Scientist: The target is a DUF1349 domain-containing protein from Actinomycetes.

Target sequence: MAEDLALSELVPIGGTWKGLLFANPKAGVSTTLTWEFSFDFEPLEREFSSATPGLTVDWAVLPEAAWTAMAGLELACDVFAEPVEGSFYYFEHHRYDSVRLTVLEQQETRLRVRATLGGDIDDLGLSVITVEAWLDFEGVYVHLPEKPASVELAAEELAGFTSVDGLVGEDRDFNYLFAPAAG

Starting minibinder sequence: MKKFTREQKKKLFAFSLVEKFKKIEKEKVANGKIDAKKKLKKKILKVLEDMDFSDDDIIEVLFMIDS

Structure prediction before any mutation:
């Protein structure tokens, strides 16, 4: 790392959240809906460069979570106990041992989310990072081993894991994306 | 940890994309669409970018497609 990072330099500016319905039978991964929460920060000026930090909580399992009713959901994971993983990007990805995440509030497609990464195993220099921001919904990808023959069939698969209300499905060649109407 | 890490899950997703790519390419070539690989590569790159794959991961996927 070229320059040390201070917590006081991390100014959250928003981010995104999205879902992934995924299975890989050859690897023993049964069909599961997971969520990704990505937090963006103001770019940082450095002596010879500009850095754009980011915080990601990826592959989070939130059972029975309708995308319209995420408020109040919590996740607390100690490293590798579940698929979820927290990482912080500063010139490169830095993994963290633990992840805590709370969905504090939901207004339609936007979530106010707080996440805490703990256990700085890749030596970023920040033992704990907490962020809170409003995140914008990208939608839910349906990526199954056998691609459903139609958007309607893909919606039926997704409906078993979360609500499809308010989502418009789109064929993406390799999978489907279910997202709120553009607007 | 007996489950997959974030990186391992990304690799599983990438393998799934490569399998789908090769299946679709084979079907299109069999139906006389011999330029299918170039068009499919653009589409798979879009998916990988949308899923925040690194440049190194993207290069690995392209290698698997061509091998």
């Amino acid at each position: 790392m070229a320059e040390d990072l201070a917590l006081s330099e991390l100014v959250p500016i928003g981010g995104t959240w999205k879902g992934l319905l995924f299975a890989n039978p050859k690897a023993g991964v049964s069909t599961t809906l997971t969520w990704e929460f990505s937090f963006d920060f103001e770019p940082l000026e450095r002596e010879f460069s500009s850095a754009t930090p980011g915080l990601t909580v990826d592959w989070a399992v939130l059972p029975e979570a309708a995308w319209t009713a995420m408020a109040g959901l919590e996740l607390a994971c100690d490293v590798f106990a579940e698929p979820v993983e927290g990482s912080f990007y500063y010139f490169e990805h830095h993994r963290y041992d633990s992840v805590r995440l709370t969905v504090l509030e939901q207004q339609e497609t936007r979530l106010r989310v707080r996440a805490t990464l703990g256990g700085d195993i890749d030596d970023l220099g920040l033992s704990v990072i907490t962020v809170e921001a409003w995140l914008d919904f990208e939608g839910v990808y349906v990526h199954l081993p056998e691609k459903p023959a139609s958007v309607e069939l893909a919606a039926e698969e997704l409906a078993g894991f979360t609500s499809v209300d308010g989502l418009v499905g789109e064929d993406r060649d390799f999978n489907y994306l279910f997202a709120p109407a553009a607007g | 940890m007996k489950k997959f890490t974030r990186e391992q899950k990304k690799k599983l997703f990438a393998f799934s994309l490569v399998e789908k790519f090769k299946k679709i390419e084979k079907e299109k070539v069999a139906n006389g669409k011999i330029d299918a690989k170039k068009k499919l590569k653009k589409k798979i790159l879009k998916v990988l970018e949308d899923m925040d794959f690194s440049d190194d991961d993207i290069i690995e996927v392209l290698f698997m497609i061509d091998s």

All structures and binding outcomes here are computed predictions, not measurements.

The first trial is E19Q+D52Y. Binder E19 in helix 1 and loop residue D52 form salt bridges with target K26 and K18, respectively. True or false: the variant binds less tightly than its parent, the starting design.

Colleague: True, it is predicted to bind less tightly, so the parent stays. No reliable pose emerges. Both swaps remove a negative charge facing a target lysine, which may explain the loss.

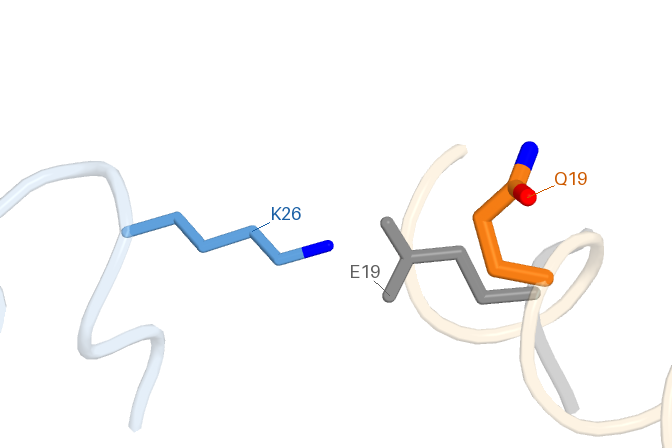
E19Q is overlaid on the parent's pose near target K26, with the old side chain gray, the new one orange and target residues blue. These views use one predicted model apiece and draw its polar contacts as dashes; only those that persist from model to model count as bonds in the text.

Scientist: In helix 1, R6 pairs with target D58 and hydrogen-bonds to E85. K20 lies against target H143 and F174 and bonds to the backbone of L144 and P145. How would R6K+K20W change the interaction?

Colleague: It is expected to weaken it, and the binder's placement becomes uncertain. Lysine may not reproduce arginine's hydrogen bonds, and tryptophan lacks K20's charged tip. Either could be responsible.

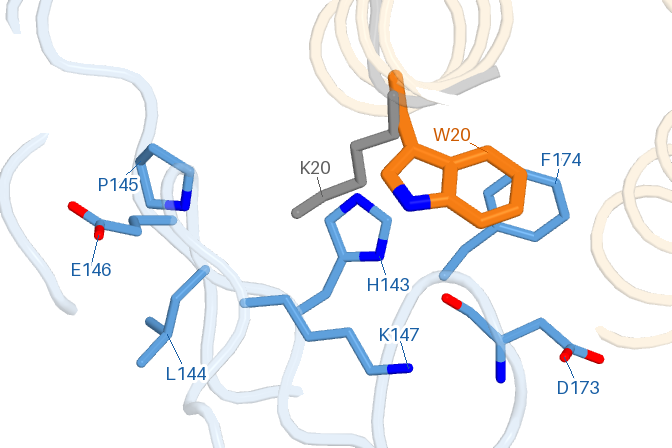
K20W is overlaid on the parent's pose near target H143, L144, P145 and F174.

Scientist: Also in helix 1, K10 has no consistent partner, while F13 rests on target F22 and H143. Would I regret ordering K10W+F13H?

Colleague: Probably; predicted binding gets worse. There is no dependable pose to inspect, but polar histidine may suit that aromatic patch less well than phenylalanine.

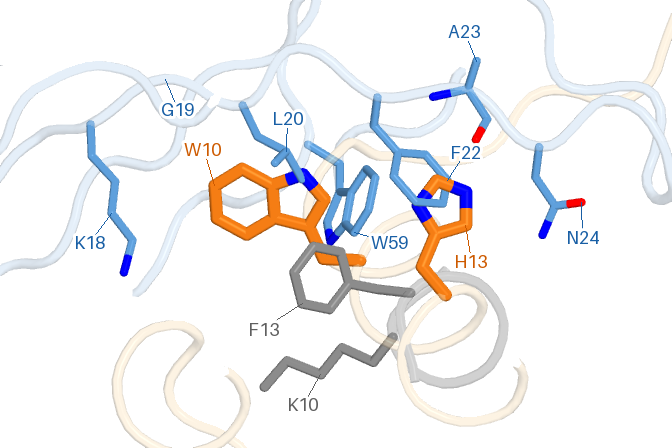
K10W+F13H is overlaid on the parent's pose near target L20, F22 and W59.

Scientist: Neither F15 in helix 1 nor K46 in helix 2 keeps steady contact with the target. Predict the effect of F15D+K46R on complex formation.

Colleague: It is predicted to be strongly favoured, and this becomes the parent. R46 forms salt bridges with target E170 and D173 and lies against R172 despite their like charges. D15 has no regular partner. Elsewhere, binder K3 gains a bond to target E82's backbone, R6 pairs with target E36, and D50 meets target Y141. Arginine's broad charged end plausibly suits the acidic pair, though F15D may contribute too.

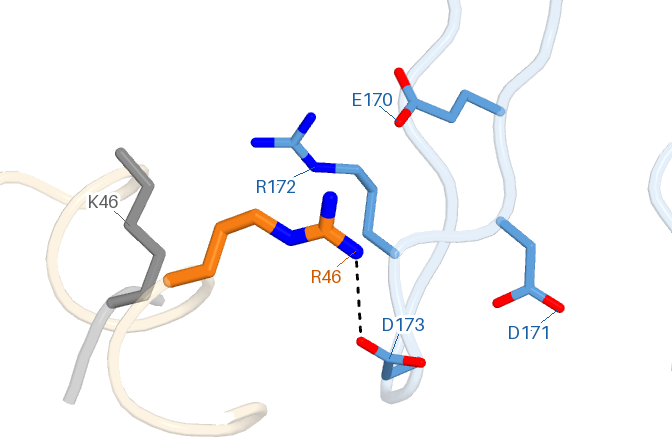
K46R is shown beside target E170, R172 and D173.

Scientist: Binder R6 now contacts target E36, T56, D58 and E85, and S16 in helix 1 hydrogen-bonds to target H143. True or false: R6T+S16H binds less tightly than the parent.

Colleague: True, far less tightly in the prediction, with no trustworthy pose. Threonine cannot make R6's salt bridges, and histidine may crowd the space that serine fits.

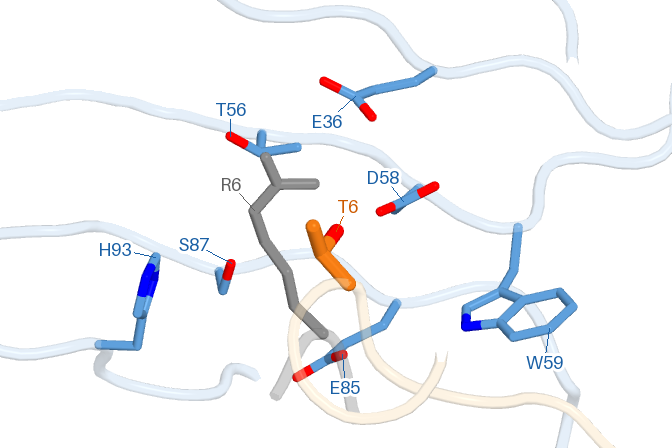
R6T is overlaid on the parent's pose near target E36, D58 and E85.

Scientist: K9 in helix 1 touches target W59 and pairs with D58, while M51 in helix 2 leans on target Y141. How would K9R+M51Q change the interaction?

Colleague: It is predicted to strengthen it, so both swaps carry forward. R9 keeps those partners, adding a salt bridge to target E85 and a bond to P83's backbone. Q51 only grazes the target. Binder R6 trades target E36 and T56 for H93, and K20 shifts a backbone bond from target P145 to F174. The likely benefit is arginine linking both acids, although neither swap is tested alone.

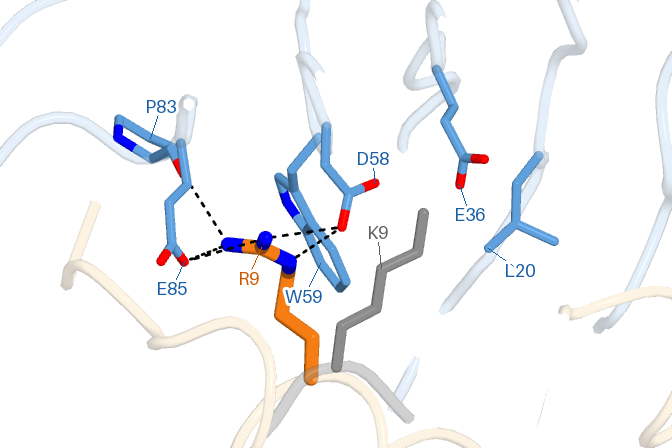
K9R is shown with target D58, W59, P83 and E85.

Scientist: I44 in helix 2 touches target F174, and loop residue S54 has no stable contact. Is I44A+S54D something I'd regret ordering?

Colleague: No, it improves predicted binding and becomes the parent. A44 still touches F174, D54 finds no steady partner, and binder S16 gains packing against target F22. Alanine might let the helices settle more comfortably, but the contacts don't clearly explain the gain.

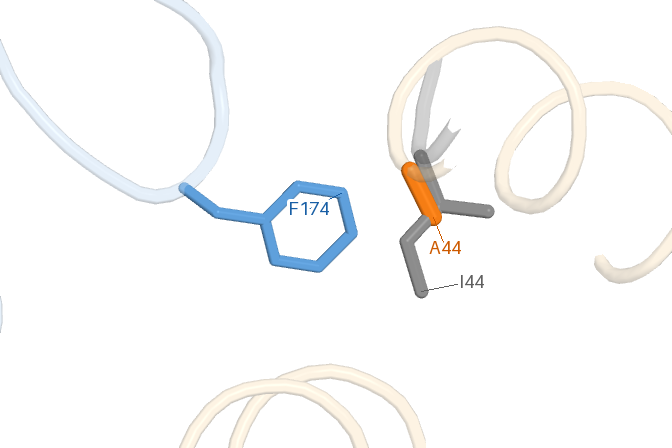
I44A is shown next to target F174.

Scientist: Loop residue F4 sits against target V29 and W59. K43 in helix 2 touches target F174 and forms a salt bridge with D173. What do you predict for complex formation with F4Y+K43V?

Colleague: It is predicted to be disfavoured. Both new residues keep the packing partners, but the salt bridge goes, as does binder S16's bond to target H143. Valine's branching, awkward in a helix, may shift the fit, though tyrosine's hydroxyl could also matter.

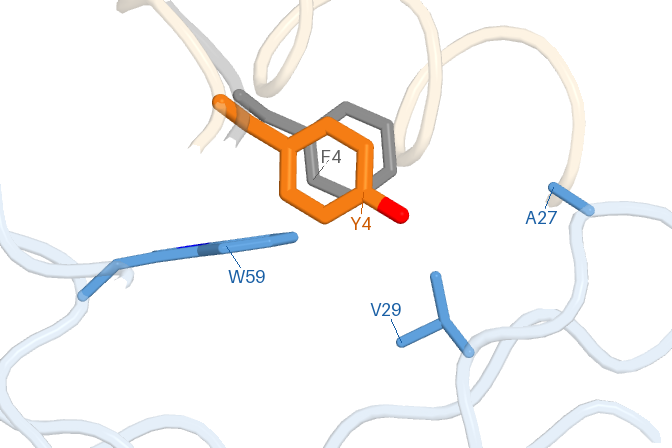
F4Y is shown with target A27, V29 and W59.

Scientist: Binder R6 hydrogen-bonds to target E85 and H93, and L17 in helix 1 contacts target F174. True or false: R6K+L17F binds less tightly than the parent.

Colleague: True, modelled binding is much weaker, with no clear placement. Both trials containing R6K fare poorly, hinting that charge alone is insufficient there, but phenylalanine could also crowd F174.

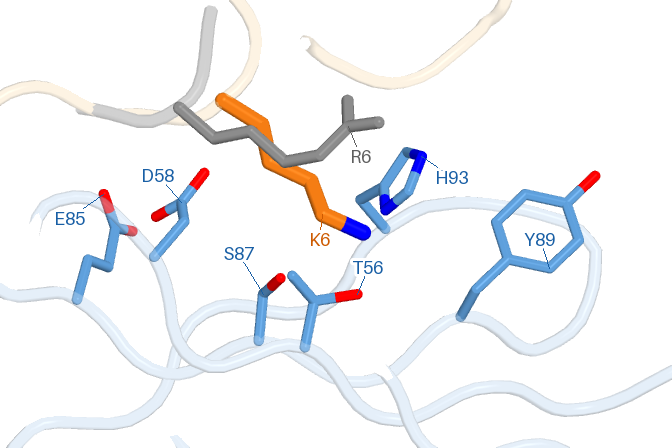
R6K is overlaid on the parent's pose near target D58, E85 and H93.

Scientist: Loop residue K3 lies against target F80 and P83 and bonds to the backbone of E82 and V84. With L17 touching target F174, how would K3V+L17F change the interaction?

Colleague: It is expected to weaken it greatly. V3 touches F80 and E82 but loses the backbone bonds, a plausible cost. F17 still meets F174, yet it appears in two large losses, so its bulk remains suspect.

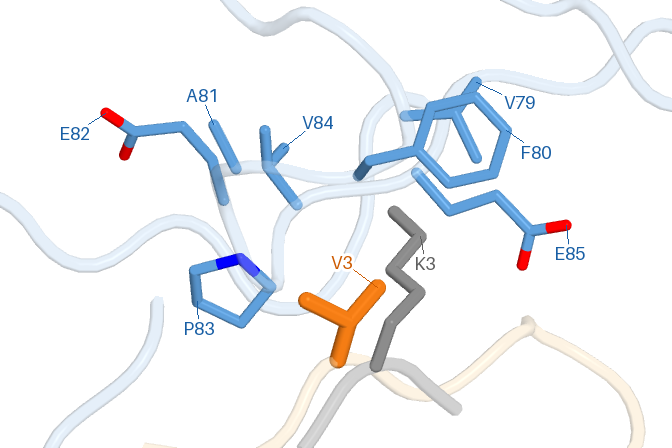
K3V is shown beside target F80, E82, P83 and V84.

Scientist: Binder E19 pairs with target K26, and binder K43 with target D173. Would I regret ordering E19P+K43D?

Colleague: Probably; computed binding gets far worse, and the pose is unresolved. Proline likely disrupts helix 1 while removing a salt bridge, and aspartate would face the like charge of D173.

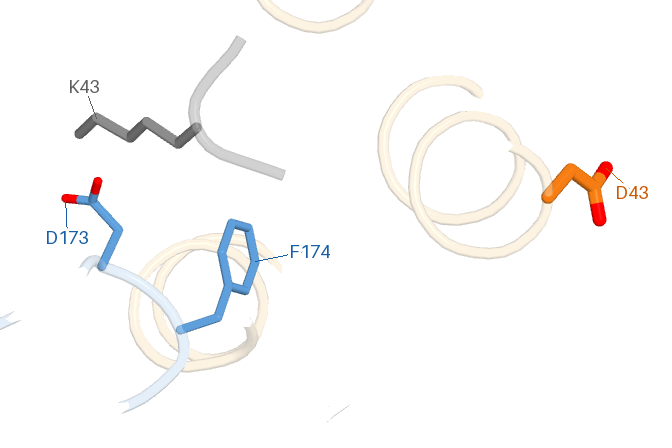
K43D is overlaid on the parent's pose near target D173 and F174.

Scientist: Binder K3 holds the backbone of target E82 and V84, while K43 contacts target D173 and F174. Predict the outcome of K3H+K43L.

Colleague: It is predicted to leave complex formation about unchanged, so the parent stays. H3 keeps the E82 bond and touches target F80 and E85. L43 rests on D173 without a salt bridge, suggesting that bridge is dispensable unless histidine compensates.

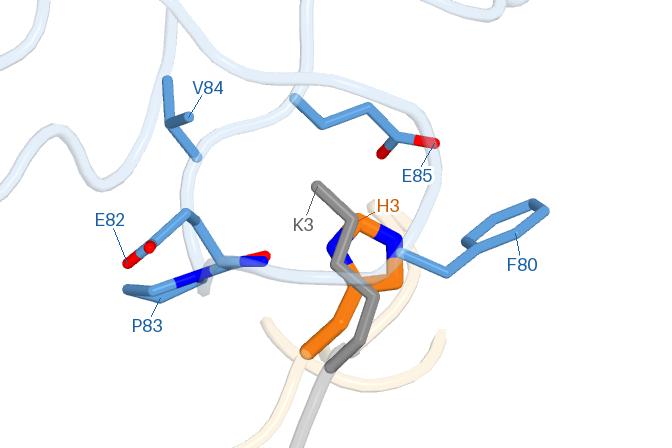
K3H is shown with target F80, E82 and E85.

Scientist: Binder K43 and R46 both pair with target D173, and R46 also lies against target R172. True or false: K43I+R46Q binds less tightly than the parent.

Colleague: True, and the predicted drop is large. I43 still touches D173 and F174, Q46 merely brushes R172, and binder S16 loses its bond to target H143. Removing both salt bridges may cost much more than removing one. Isoleucine also branches near the backbone like valine, which accompanies the same S16 loss.

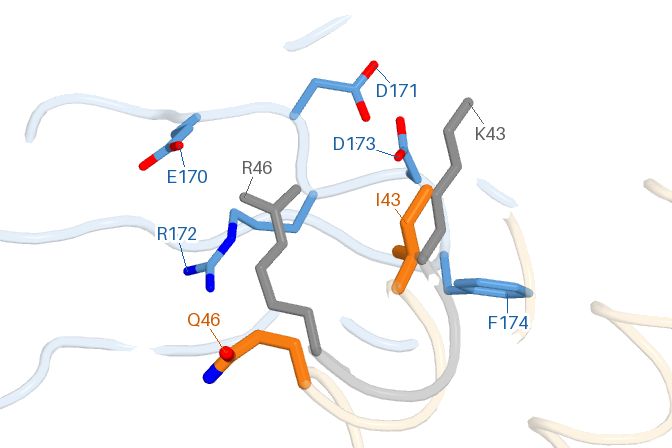
K43I+R46Q is shown with target R172, D173 and F174.

Scientist: V47 in helix 2 touches target F174, and K3 holds the target loop around E82. How would K3R+V47F change the interaction?

Colleague: It would weaken it sharply, by the prediction. R3 keeps the backbone bonds, and F47 reaches target H143, F174 and N175. However, binder F13, S16 and K20 lose packing against target L20, F22 and H143, respectively. The larger ring may wedge helix 1 away.

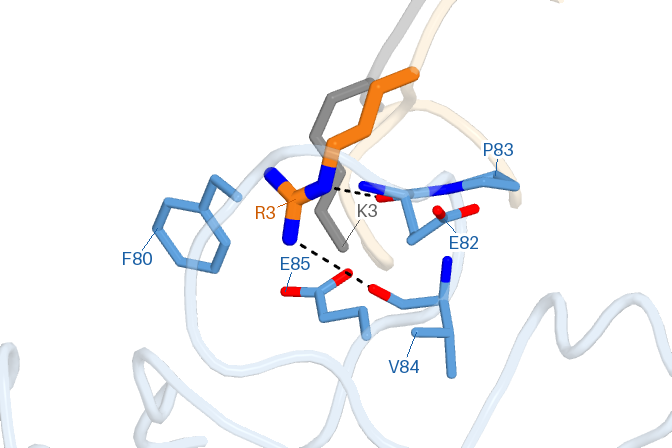
K3R is shown beside target E82, P83 and V84.

Scientist: Binder F4 contacts target V29 and W59, while L12 in helix 1 touches target F22 and makes a backbone hydrogen bond with N24. Is F4H+L12H an order I'd regret?

Colleague: Probably; expected binding is far worse, with no convincing pose. Both swaps put polar rings against a largely hydrophobic surface, which likely undermines packing.

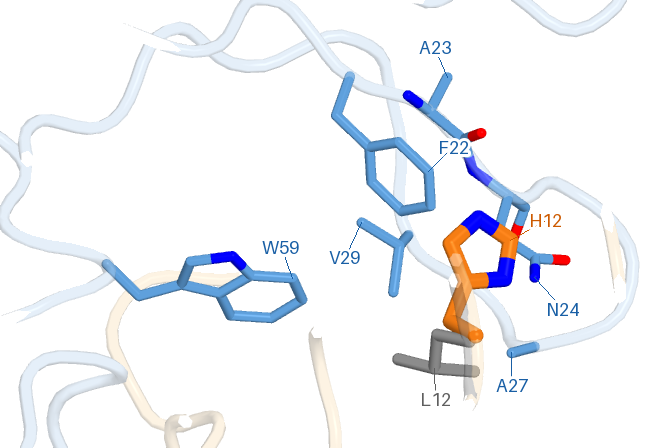
L12H is overlaid on the parent's pose near target F22, N24 and V29.

Scientist: Binder K20 lies along target H143, P145 and F174, bonding to the backbone of L144 and F174. K43 pairs with target D173. Predict the effect of K20N+K43L.

Colleague: Complex formation is predicted to be disfavoured. N20 scarcely reaches the target, L43 rests on D173, and binder F13 and S16 lose packing against target L20 and F22. Since K43L is tolerated alongside K3H, asparagine's short reach is the likelier cause.

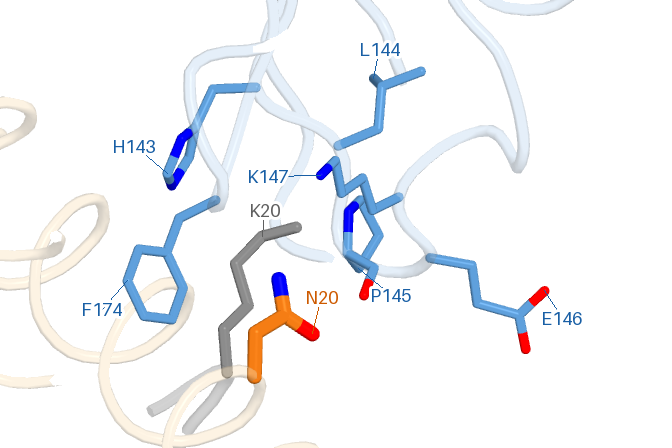
K20N is shown with target H143, L144, P145 and F174.

Scientist: Binder K3 bonds to target E82 and V84, and R6 to target E85 and H93. True or false: K3R+R6L binds less tightly than the parent.

Colleague: True, it is modelled to bind far less tightly. R3 bonds to target V79's backbone instead, and L6 touches target D58 without arginine's hydrogen bonds. Binder K20 regains its bond to target P145. Losing R6 plausibly hurts, though both variants containing K3R also do badly.

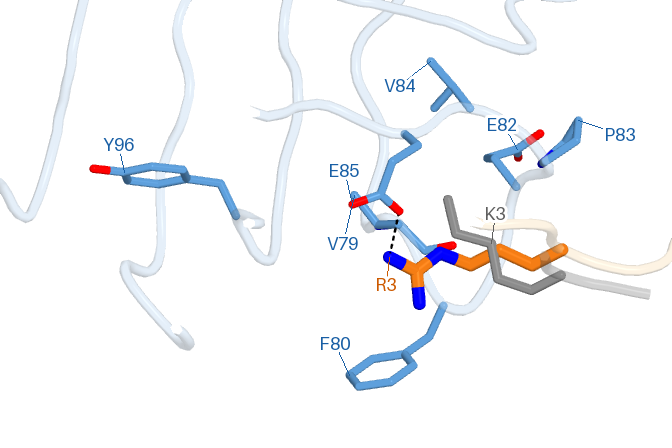
K3R is shown with target V79, F80 and P83.

Scientist: Which design comes out best overall?

Colleague: The one carrying K9R+F15D+I44A+K46R+M51Q+S54D. It has a confidently modelled interface and is predicted to bind far better than the start.

Final sequence: MKKFTREQRKKLFADSLVEKFKKIEKEKVANGKIDAKKKLKKKALRVLEDQDFDDDDIIEVLFMIDS

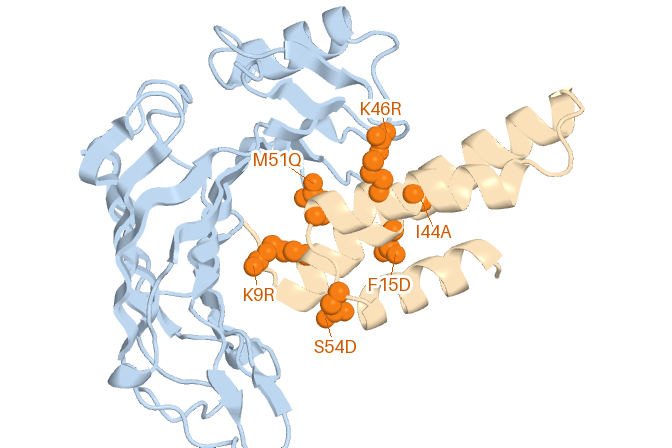
The final complex shows the target in pale blue and the binder in pale orange, with side chains changed from the start as orange spheres.

Scientist: What does this target want from a binder?

Colleague: The predictions favour long, positive side chains around a hydrophobic centre. Binder R9 pairs with target D58 and E85, and R46 with target D173. K3 and K20 reach the target's backbone, and R6 bonds to target E85 and H93. Acidic E19 and D52 complement target K26 and K18.

For packing, they favour binder F4, L12 and F13 against the target surface around F22, V29 and W59, with small S16 bonding to target H143. Binder L17, F21, I24, A44 and V47 surround target F174, and alanine is enough at 44. Histidine at 3 and leucine at 43 are tolerated together.

They argue against replacing R6, shortening K20, neutralising R46, putting histidine at the hydrophobic positions, adding aromatic bulk at 17 or 47, or placing proline in helix 1. Valine, isoleucine and aspartate at 43 also accompany losses. Because the swaps all come in pairs, each single-position preference remains an inference.